# A minibinder on the helical face of a VapC toxin

The surface covered by this binder is a patch of helices and loops on a Streptomyces VapC family toxin, from a type II toxin-antitoxin system. A tryptophan, a leucine and a glutamine lie at its center, with charged side chains along one flank and the target's C-terminal region along another.

Target sequence: MGKADAVRPVYLDANCFIDWAQGAETALAVQSWIQAAAQGKVQLLTSTLTLAEARGDGRALDVEERRQRIRKVLLDPCINLVEVTRRVGLIANDITVDRPRIRGADAAHLACAIYAQADVFLTRNFRDFASGDVYKGVKFLLPYTYGGDKLFDVT

Starting binder, 87 residues: MLSREEMRFLIELLLSYFITFLKFGFGDEEMMERTFRGQLKSFSPEDREAFKRFYEEYRGELEKKSAAAGLEEEFRRFKKLFEKVLA

Co-folded model of the target and the binder:
């Protein structure tokens, strides 16, 4: 069965949403994916772990406002939350063996991406998720702008 | 140097980001102002001037697009803040 209906599944880790809410350097890249998901152009995934992590830096001013904003986005129907089930836990355990730098919550996020068959796992954690590496069909990339390579790819 | 298409894309994405924040009920204009300023910090002086001139040319079309989408007030708020940043 081909991917002709290819709303491409992309997984964003918790830091993507935290960065988006803070207006950090990657915020506009993350915004492009949120907008694409709202338009039905991509299947945007994250996990229920992201809800647990969605406070950001506890020292920042406006922490509560940022927390509410992130929660509201994550509960929007255009965002698909993968549950951390027993099967996800087993996948996460395998990850810690195969990729020892990927542990704890990071392994759970990648396990959710694998379980949901994401094509791409977007994270700024390039130290633990080597950019361009592929694990069980999921490619790790730094957050990039959806459609932006068409606009900025001038060769 | 940014192309006209790249500048259009960036302006539309900044507006999209602003509208998304308003849509979800949390409009921290100070954070939004810092975000807009942060995006401009990466520009060379030449790119910044070109971007400002392009925005001034494009804003009328963007206003029409926003109005057609029922987003007149949102654009008005964006314009006020963004032009403060560009000044």
């Amino acid at each position: 069965m081909g991917k002709a209906d290819a709303v491409r599944p992309v997984y964003l880790d918790a830091n993507c949403f935290i960065d988006w809410a803070q207006g950090a350097e990657t915020a506009l890249a993350v915004q492009s994916w949120i907008q694409a998901a709202a338009q039905g152009k991509v299947q945007l995934l994250t996990s229920t772990l992201t809800l647990a992590e969605a406070r950001g830096d506890g020292r920042a001013l406006d922490v509560e406002e940022r927390r509410q904003r992130i929660r509201k986005v994550l509960l929007d129907p255009c965002i698909n939350l993968v549950e951390v089930t027993r099967r996800v836990g087993l996948i996460a355990n395998d990850i810690t063996v195969d990729r020892p730098r990927i542990r704890g919550a990071d392994a759970a996020h990648l396990a959710c991406a694998i379980y949901a068959q994401a094509d791409v796992f977007l994270t700024r954690n390039f130290r633990d998720f080597a950019s361009g590496d592929v694990y069980k069909g999921v490619k790790f990339l730094l957050p990039y702008t959806y459609g932006g390579d068409k606009l900025f790819d001038v060769t | 140097m940014l192309s006209r298409e790249e500048m259009r894309f960036l302006i539309e994405l900044l507006l999209s980001y602003f509208i998304t924040f308003l849509k979800f009920g949390f409009g921290d204009e100070e954070m939004m102002e810092r975000t807009f300023r942060g995006q401009l910090k990466s520009f060379s002086p030449e790119d910044r001037e070109a971007f400002k001139r392009f925005y001034e040319e494009y804003r009328g079309e963007l206003e029409k697009k926003s109005a057609a989408a029922g987003l007149e007030e949102e654009f008005r708020r964006f314009k006020k803040l963004f032009e403060k940043v560009l000044a």

All structures and outcomes here are computed, and none comes from an experiment. Each round makes one or more swaps in the reference, the best binder so far.

## The center of the patch

Round 1 makes Leu14Glu/Tyr17Leu/Gln39Thr. Binder Leu14 and Gln39 touch target Leu28, while Tyr17 lies against target Trp20, Leu28 and Gln31 and hydrogen-bonds to the backbone of Trp20 and Gly23. Set against the reference, the variant is a far weaker predicted binder. It cannot be placed reliably on the target, and the loss cannot be assigned to any one swap.

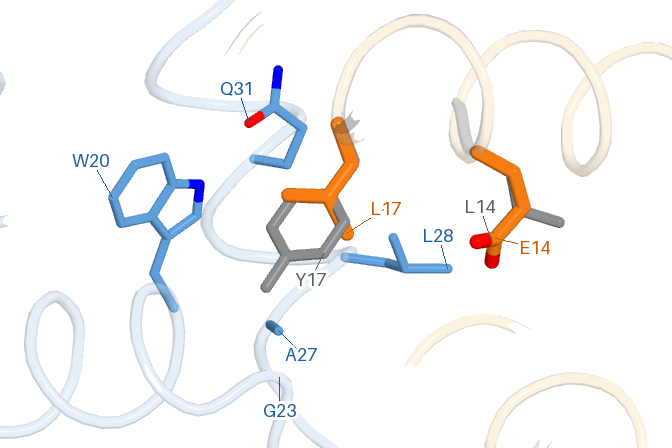
Tyr17Leu and Leu14Glu laid onto the earlier pose near target Trp20, Gly23 and Leu28, with old side chains gray, new ones orange and target residues blue. The close-ups each come from a single predicted structure, whose polar contacts are dashed; some don't hold up in repeat predictions, and the text doesn't count them.

Round 2, Tyr17Phe, removes only the hydroxyl that reaches the target backbone. The predicted effect is to reduce binding. The ring still meets target Trp20, Leu28 and Gln31, and adds Ala27, so the missing hydrogen bonds are the likely cost.

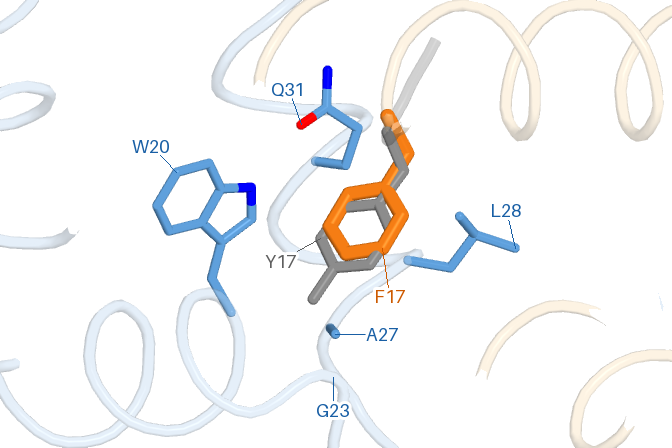
Tyr17Phe beside target Trp20, Gly23, Ala27, Leu28 and Gln31.

Round 3, Tyr17Leu, replaces both ring and hydroxyl at the same site. The variant is modelled to bind far less strongly than the reference. Leucine reaches target Trp20, Leu28 and Gln31 but makes no hydrogen bonds. Since it fares worse than phenylalanine, the broad aromatic face probably contributes as well.

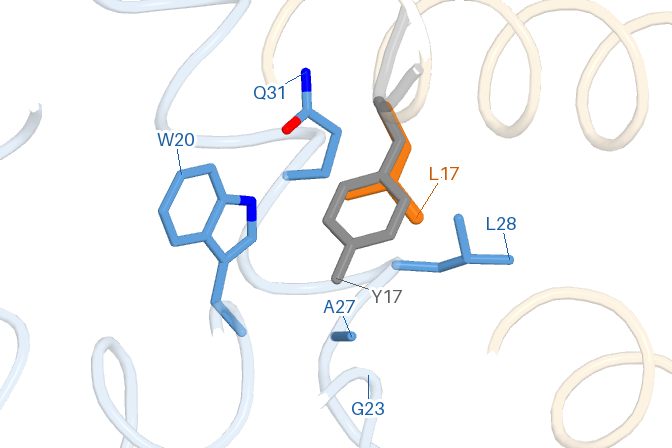
Tyr17Leu beside target Trp20, Leu28 and Gln31.

## The two ends of the first helix

Round 4, Glu5Met, alters a binder residue with no steady target contact. One would expect the variant to bind about as tightly as the reference. Methionine finds no lasting partner either, and the swap is not kept.

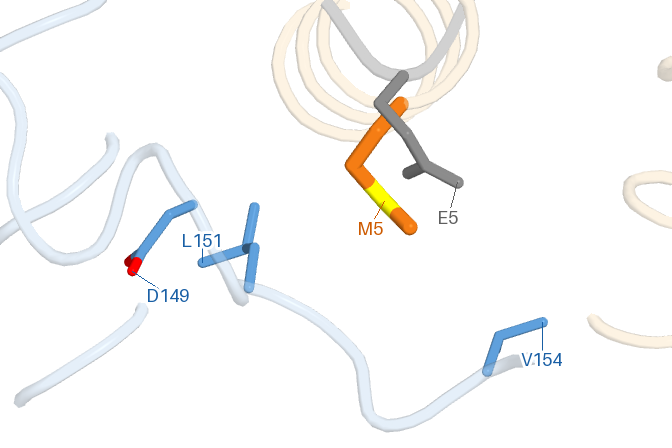
Glu5Met with target Asp149, Leu151 and Val154.

Round 5 makes Thr20Gln/Phe24Asp/Gln39Ile. Binder Thr20 touches target Trp20 and hydrogen-bonds to Gln31, Phe24 covers target Lys72, Val73 and Asp76, and Gln39 meets target Leu28. Predicted affinity falls steeply, and no dependable pose emerges. Trading a ring for a carboxylate near target Asp76 could be unfavorable, though that swap is not isolated.

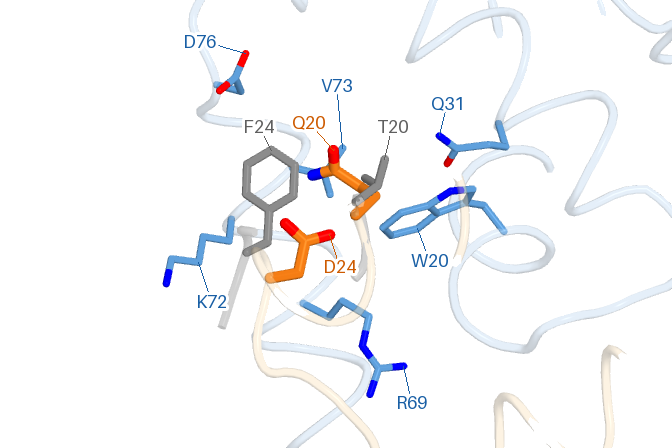
Thr20Gln and Phe24Asp laid onto the earlier pose near target Trp20, Gln31, Val73 and Asp76.

Round 6 makes Glu6Leu/Phe9Leu/Phe26His. Binder Glu6 has no steady contact, Phe9 rests on target Thr145 and Leu151, and Phe26, in a loop, lies along target Gln68, Arg69 and Lys72. The computed outcome is negative for binding. Neither leucine engages the target steadily, and histidine touches only target Glu65. Losing the contacts of either phenylalanine could be responsible.

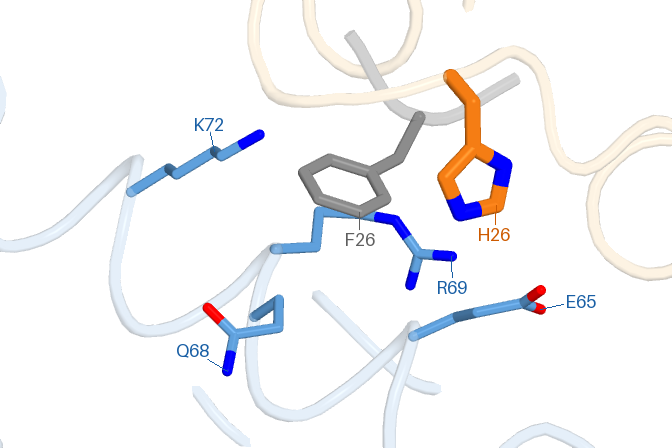
Phe26His near target Glu65, Gln68, Arg69 and Lys72.

Round 7, Phe24Gln/Phe26Leu/Gln39Val, replaces both binder rings beside target Lys72, along with the glutamine on target Leu28. This is a much weaker predicted binder than the reference, and its position on the target is uncertain. The flank may need aromatic cover, since rings can shelter the hydrocarbon stems of lysine and arginine, but the swaps cannot be separated.

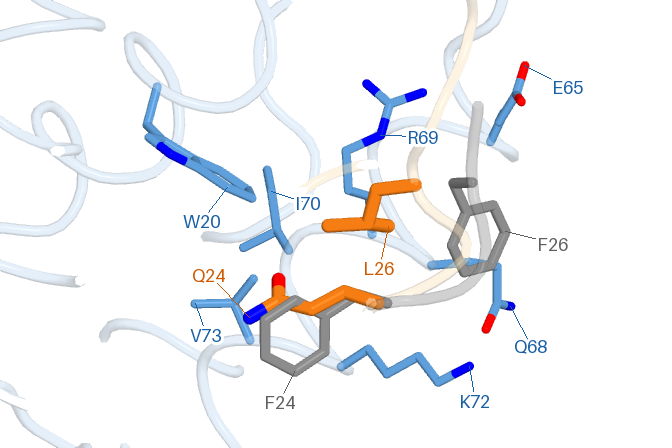
Phe26Leu and Phe24Gln laid onto the earlier pose near target Arg69, Lys72 and Val73.

Round 8, Glu6Asp, shortens a binder side chain that has no regular partner. It does essentially nothing to predicted binding. Aspartate likewise stays free of the target, and the starting design remains the reference.

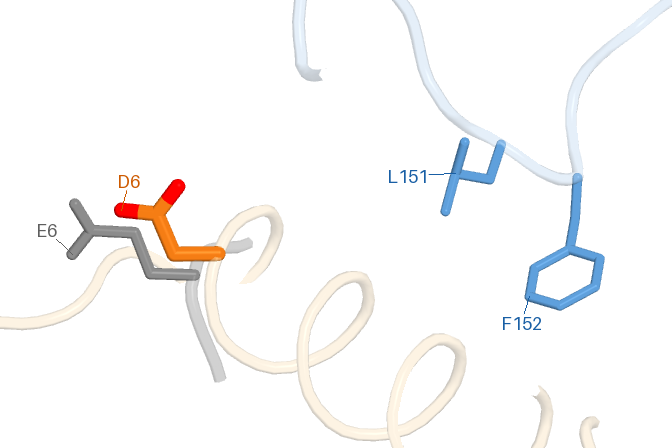
Glu6Asp with target Leu151 and Phe152.

## Around target Trp20 and Leu28

Round 9, Thr20Glu, replaces the threonine that touches target Trp20 and Gln31 and hydrogen-bonds to the latter. The variant is predicted to bind less strongly. Glutamate keeps the tryptophan contact but loses Gln31 altogether, suggesting that a short, neutral, hydroxyl-bearing side chain fits this spot better.

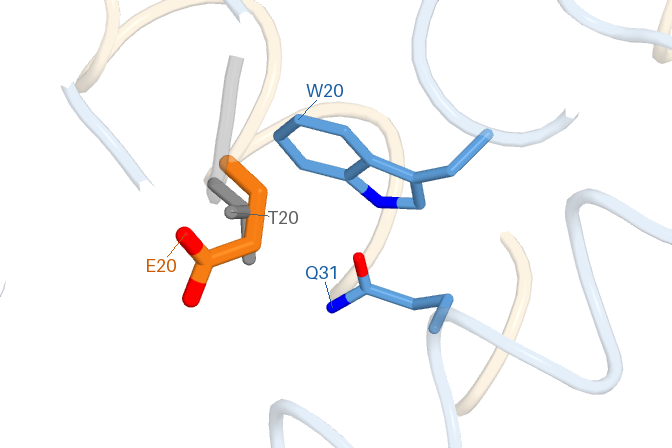
Thr20Glu beside target Trp20 and Gln31.

Round 10, Phe21Gln, changes a ring that sits against target Trp20, Ala21 and Arg69. One would expect this variant to bind more tightly than the reference. Glutamine still touches target Trp20 and now hydrogen-bonds to its backbone. An amide can satisfy a backbone polar group where a phenyl ring cannot, which plausibly outweighs the lost packing. The variant becomes the reference.

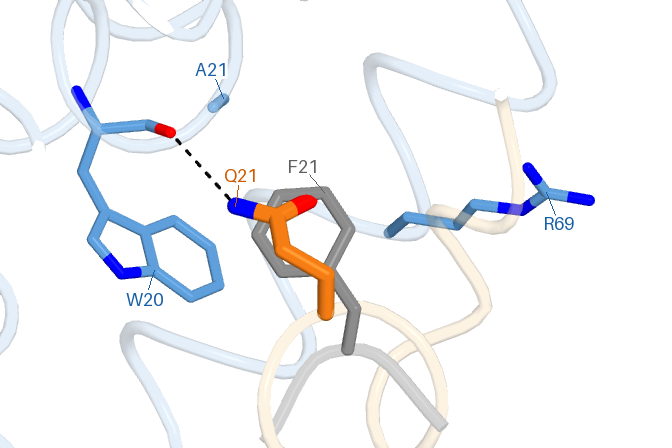
Phe21Gln beside target Trp20, Ala21 and Arg69.

Round 11, Leu13Ala, trims the leucine lying across target Leu28, Gln31 and Ser32. Predicted affinity falls. Alanine only grazes target Leu28, and probably leaves unfilled the space that leucine occupies.

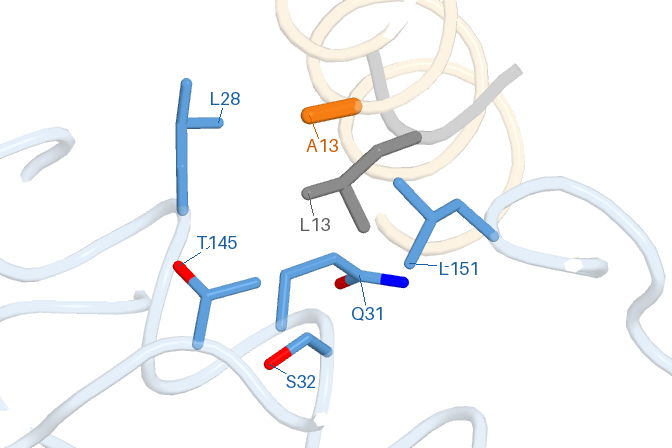
Leu13Ala near target Leu28, Gln31 and Ser32.

Round 12, Gln39Met, alters the second-helix residue that leans on target Leu28. The computed outcome is flat for binding. Methionine makes the same contact, so the amide appears dispensable. The swap is not carried forward.

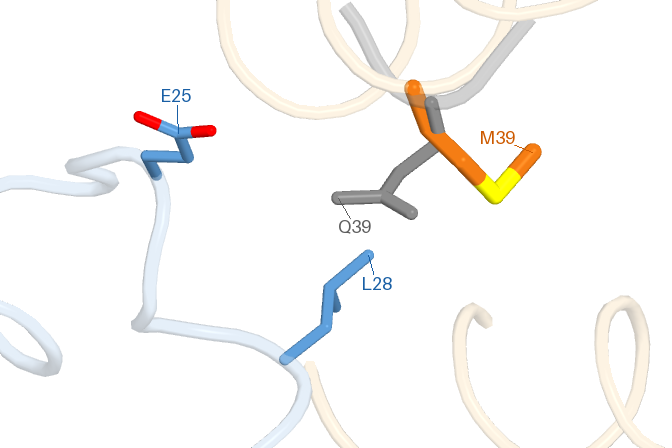
Gln39Met near target Glu25 and Leu28.

## The flank around target Asp76

Round 13 makes Thr20Val/Phe24His/Gln39Asn, changing the binder's contacts with target Trp20 and Gln31, with Lys72, Val73 and Asp76, and with Leu28, respectively. The variant is a far weaker predicted binder, and its pose shifts. Valine touches only target Trp20, histidine meets Arg69 and Lys72, and asparagine stays on Leu28. Binder Ser16 also loses its backbone hydrogen bond to target Gln31, and binder Lys23 its salt bridge to target Asp76. The cost may be spread over these polar links.

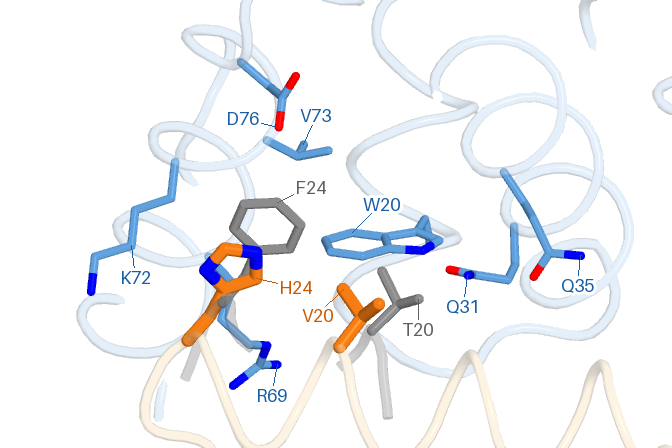
Phe24His and Thr20Val near target Trp20, Gln31, Arg69, Lys72 and Asp76.

Round 14 makes Phe24Tyr/Thr35Leu/Glu83Asp. Binder Phe24 covers target Lys72, Val73 and Asp76, Thr35 just brushes target Gly23, and Glu83 has no steady contact. Together the swaps improve predicted binding. Tyrosine keeps the ring's contacts and adds a hydrogen bond to target Asp76, leucine reaches target Gly23 and Leu28, and Asp83 stays clear of the target. Elsewhere, binder Phe9 and Leu10 gain target Phe152, while Tyr17 loses its bond to target Gly23. Either the new hydroxyl or the added nonpolar packing could explain the gain. All three swaps enter the reference.

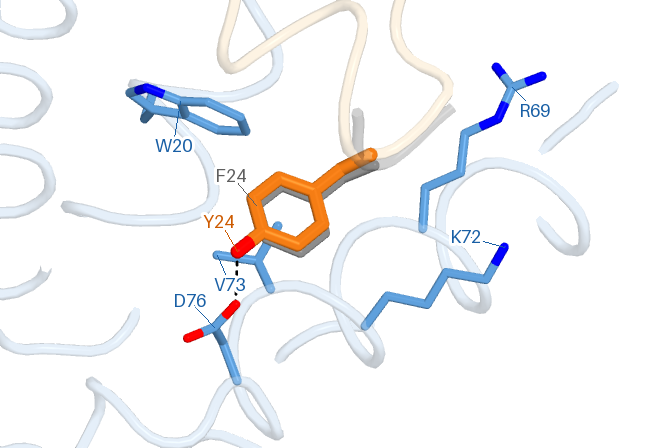
Phe24Tyr beside target Lys72, Val73 and Asp76.

## Beneath the middle of the first helix

Round 15, Leu13Phe, enlarges a side chain now surrounded by target Leu28, Gln31, Ser32 and Phe152. The variant is modelled to bind far less strongly. The ring touches only target Ser32 and Thr145, and binder Phe9 loses target Gly147, Gly148 and Phe152. With alanine also unfavorable, the site seems to select for leucine's size and shape.

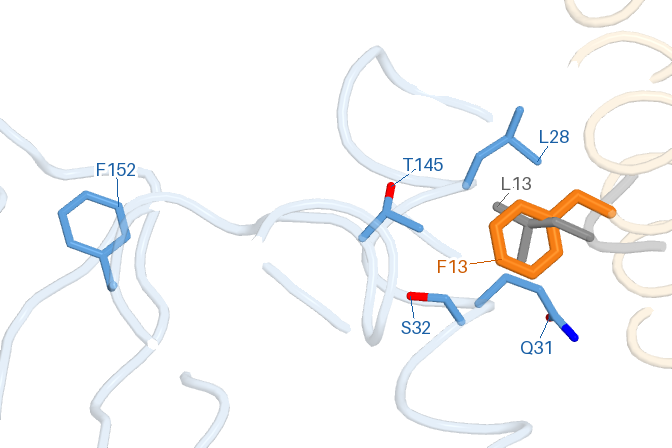
Leu13Phe among target Leu28, Gln31, Ser32, Thr145 and Phe152.

Round 16, Tyr17Arg, replaces the tyrosine that bonds to the backbone of target Trp20 and lies against Trp20, Ala27, Leu28 and Gln31. One would expect much weaker binding, and no trustworthy pose is found. Arginine can donate hydrogen bonds, but its charge and flexibility probably suit this largely nonpolar site poorly.

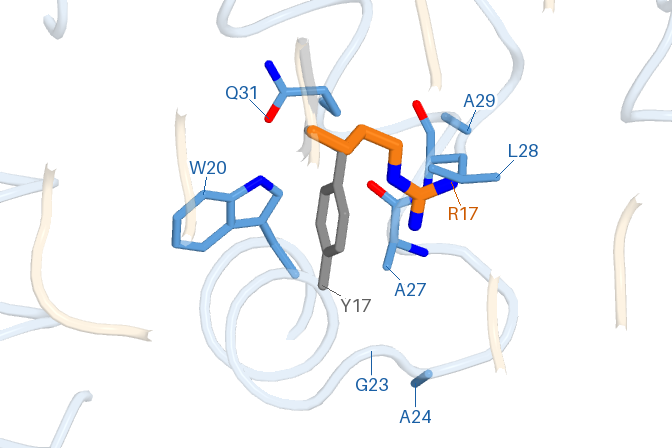
Tyr17Arg laid onto the earlier pose near target Trp20, Ala27, Leu28 and Gln31.

Round 17 makes Glu6Asp/Leu13Lys/Tyr17Asp. Binder Glu6 now touches target Leu151, while Leu13 and Tyr17 share target Leu28 and Gln31. Predicted affinity drops sharply, with no reliable placement of the binder. Glu6Asp is neutral in round 8, so the charges introduced at the center are the likelier cause.

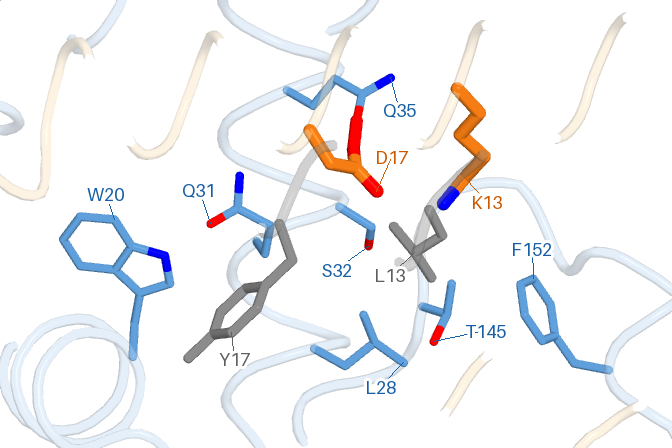
Tyr17Asp and Leu13Lys near target Trp20, Leu28, Gln31 and Ser32.

## The interface as a whole

The best design is the round 14 variant, which carries Phe21Gln/Phe24Tyr/Thr35Leu/Glu83Asp. It is predicted to bind far better than the start, with a confidently modelled interface.

Final sequence: MLSREEMRFLIELLLSYFITQLKYGFGDEEMMERLFRGQLKSFSPEDREAFKRFYEEYRGELEKKSAAAGLEEEFRRFKKLFDKVLA

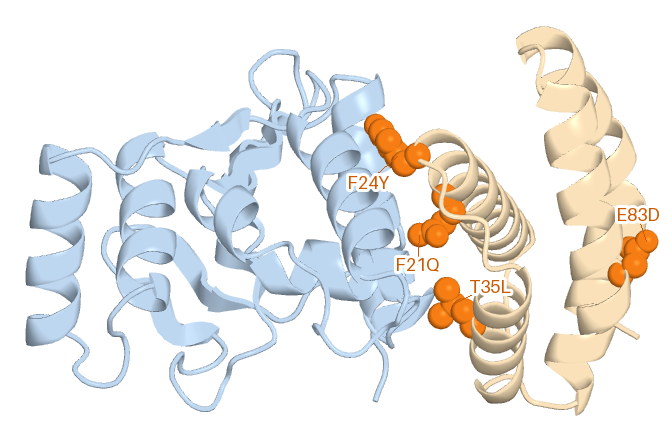
The final complex, with the target pale blue, the binder pale orange and side chains that differ from the start as orange spheres.

The predictions favor a first helix anchored by tyrosine at binder position 17, supplying both an aromatic face and a hydroxyl for the backbone of target Trp20, and by leucine at 13, fitted against target Leu28 and Gln31. Beside them, they favor neutral hydrogen-bonding side chains: threonine at 20 for target Gln31 and glutamine at 21 for the Trp20 backbone. Binder Ser16, never varied, adds bonds to target Gln31 and Gln35.

On the flanks, the evidence comes from combined swaps. It favors tyrosine at binder position 24 against target Asp76, leucine at 35 near target Leu28, and phenylalanines at 9 and 26. Binder positions 5, 6 and 39 tolerate the single swaps tried. The predictions argue against charge at 17 or 20, a much smaller or bulkier residue at 13, and giving up either the ring or the hydroxyl of Tyr17.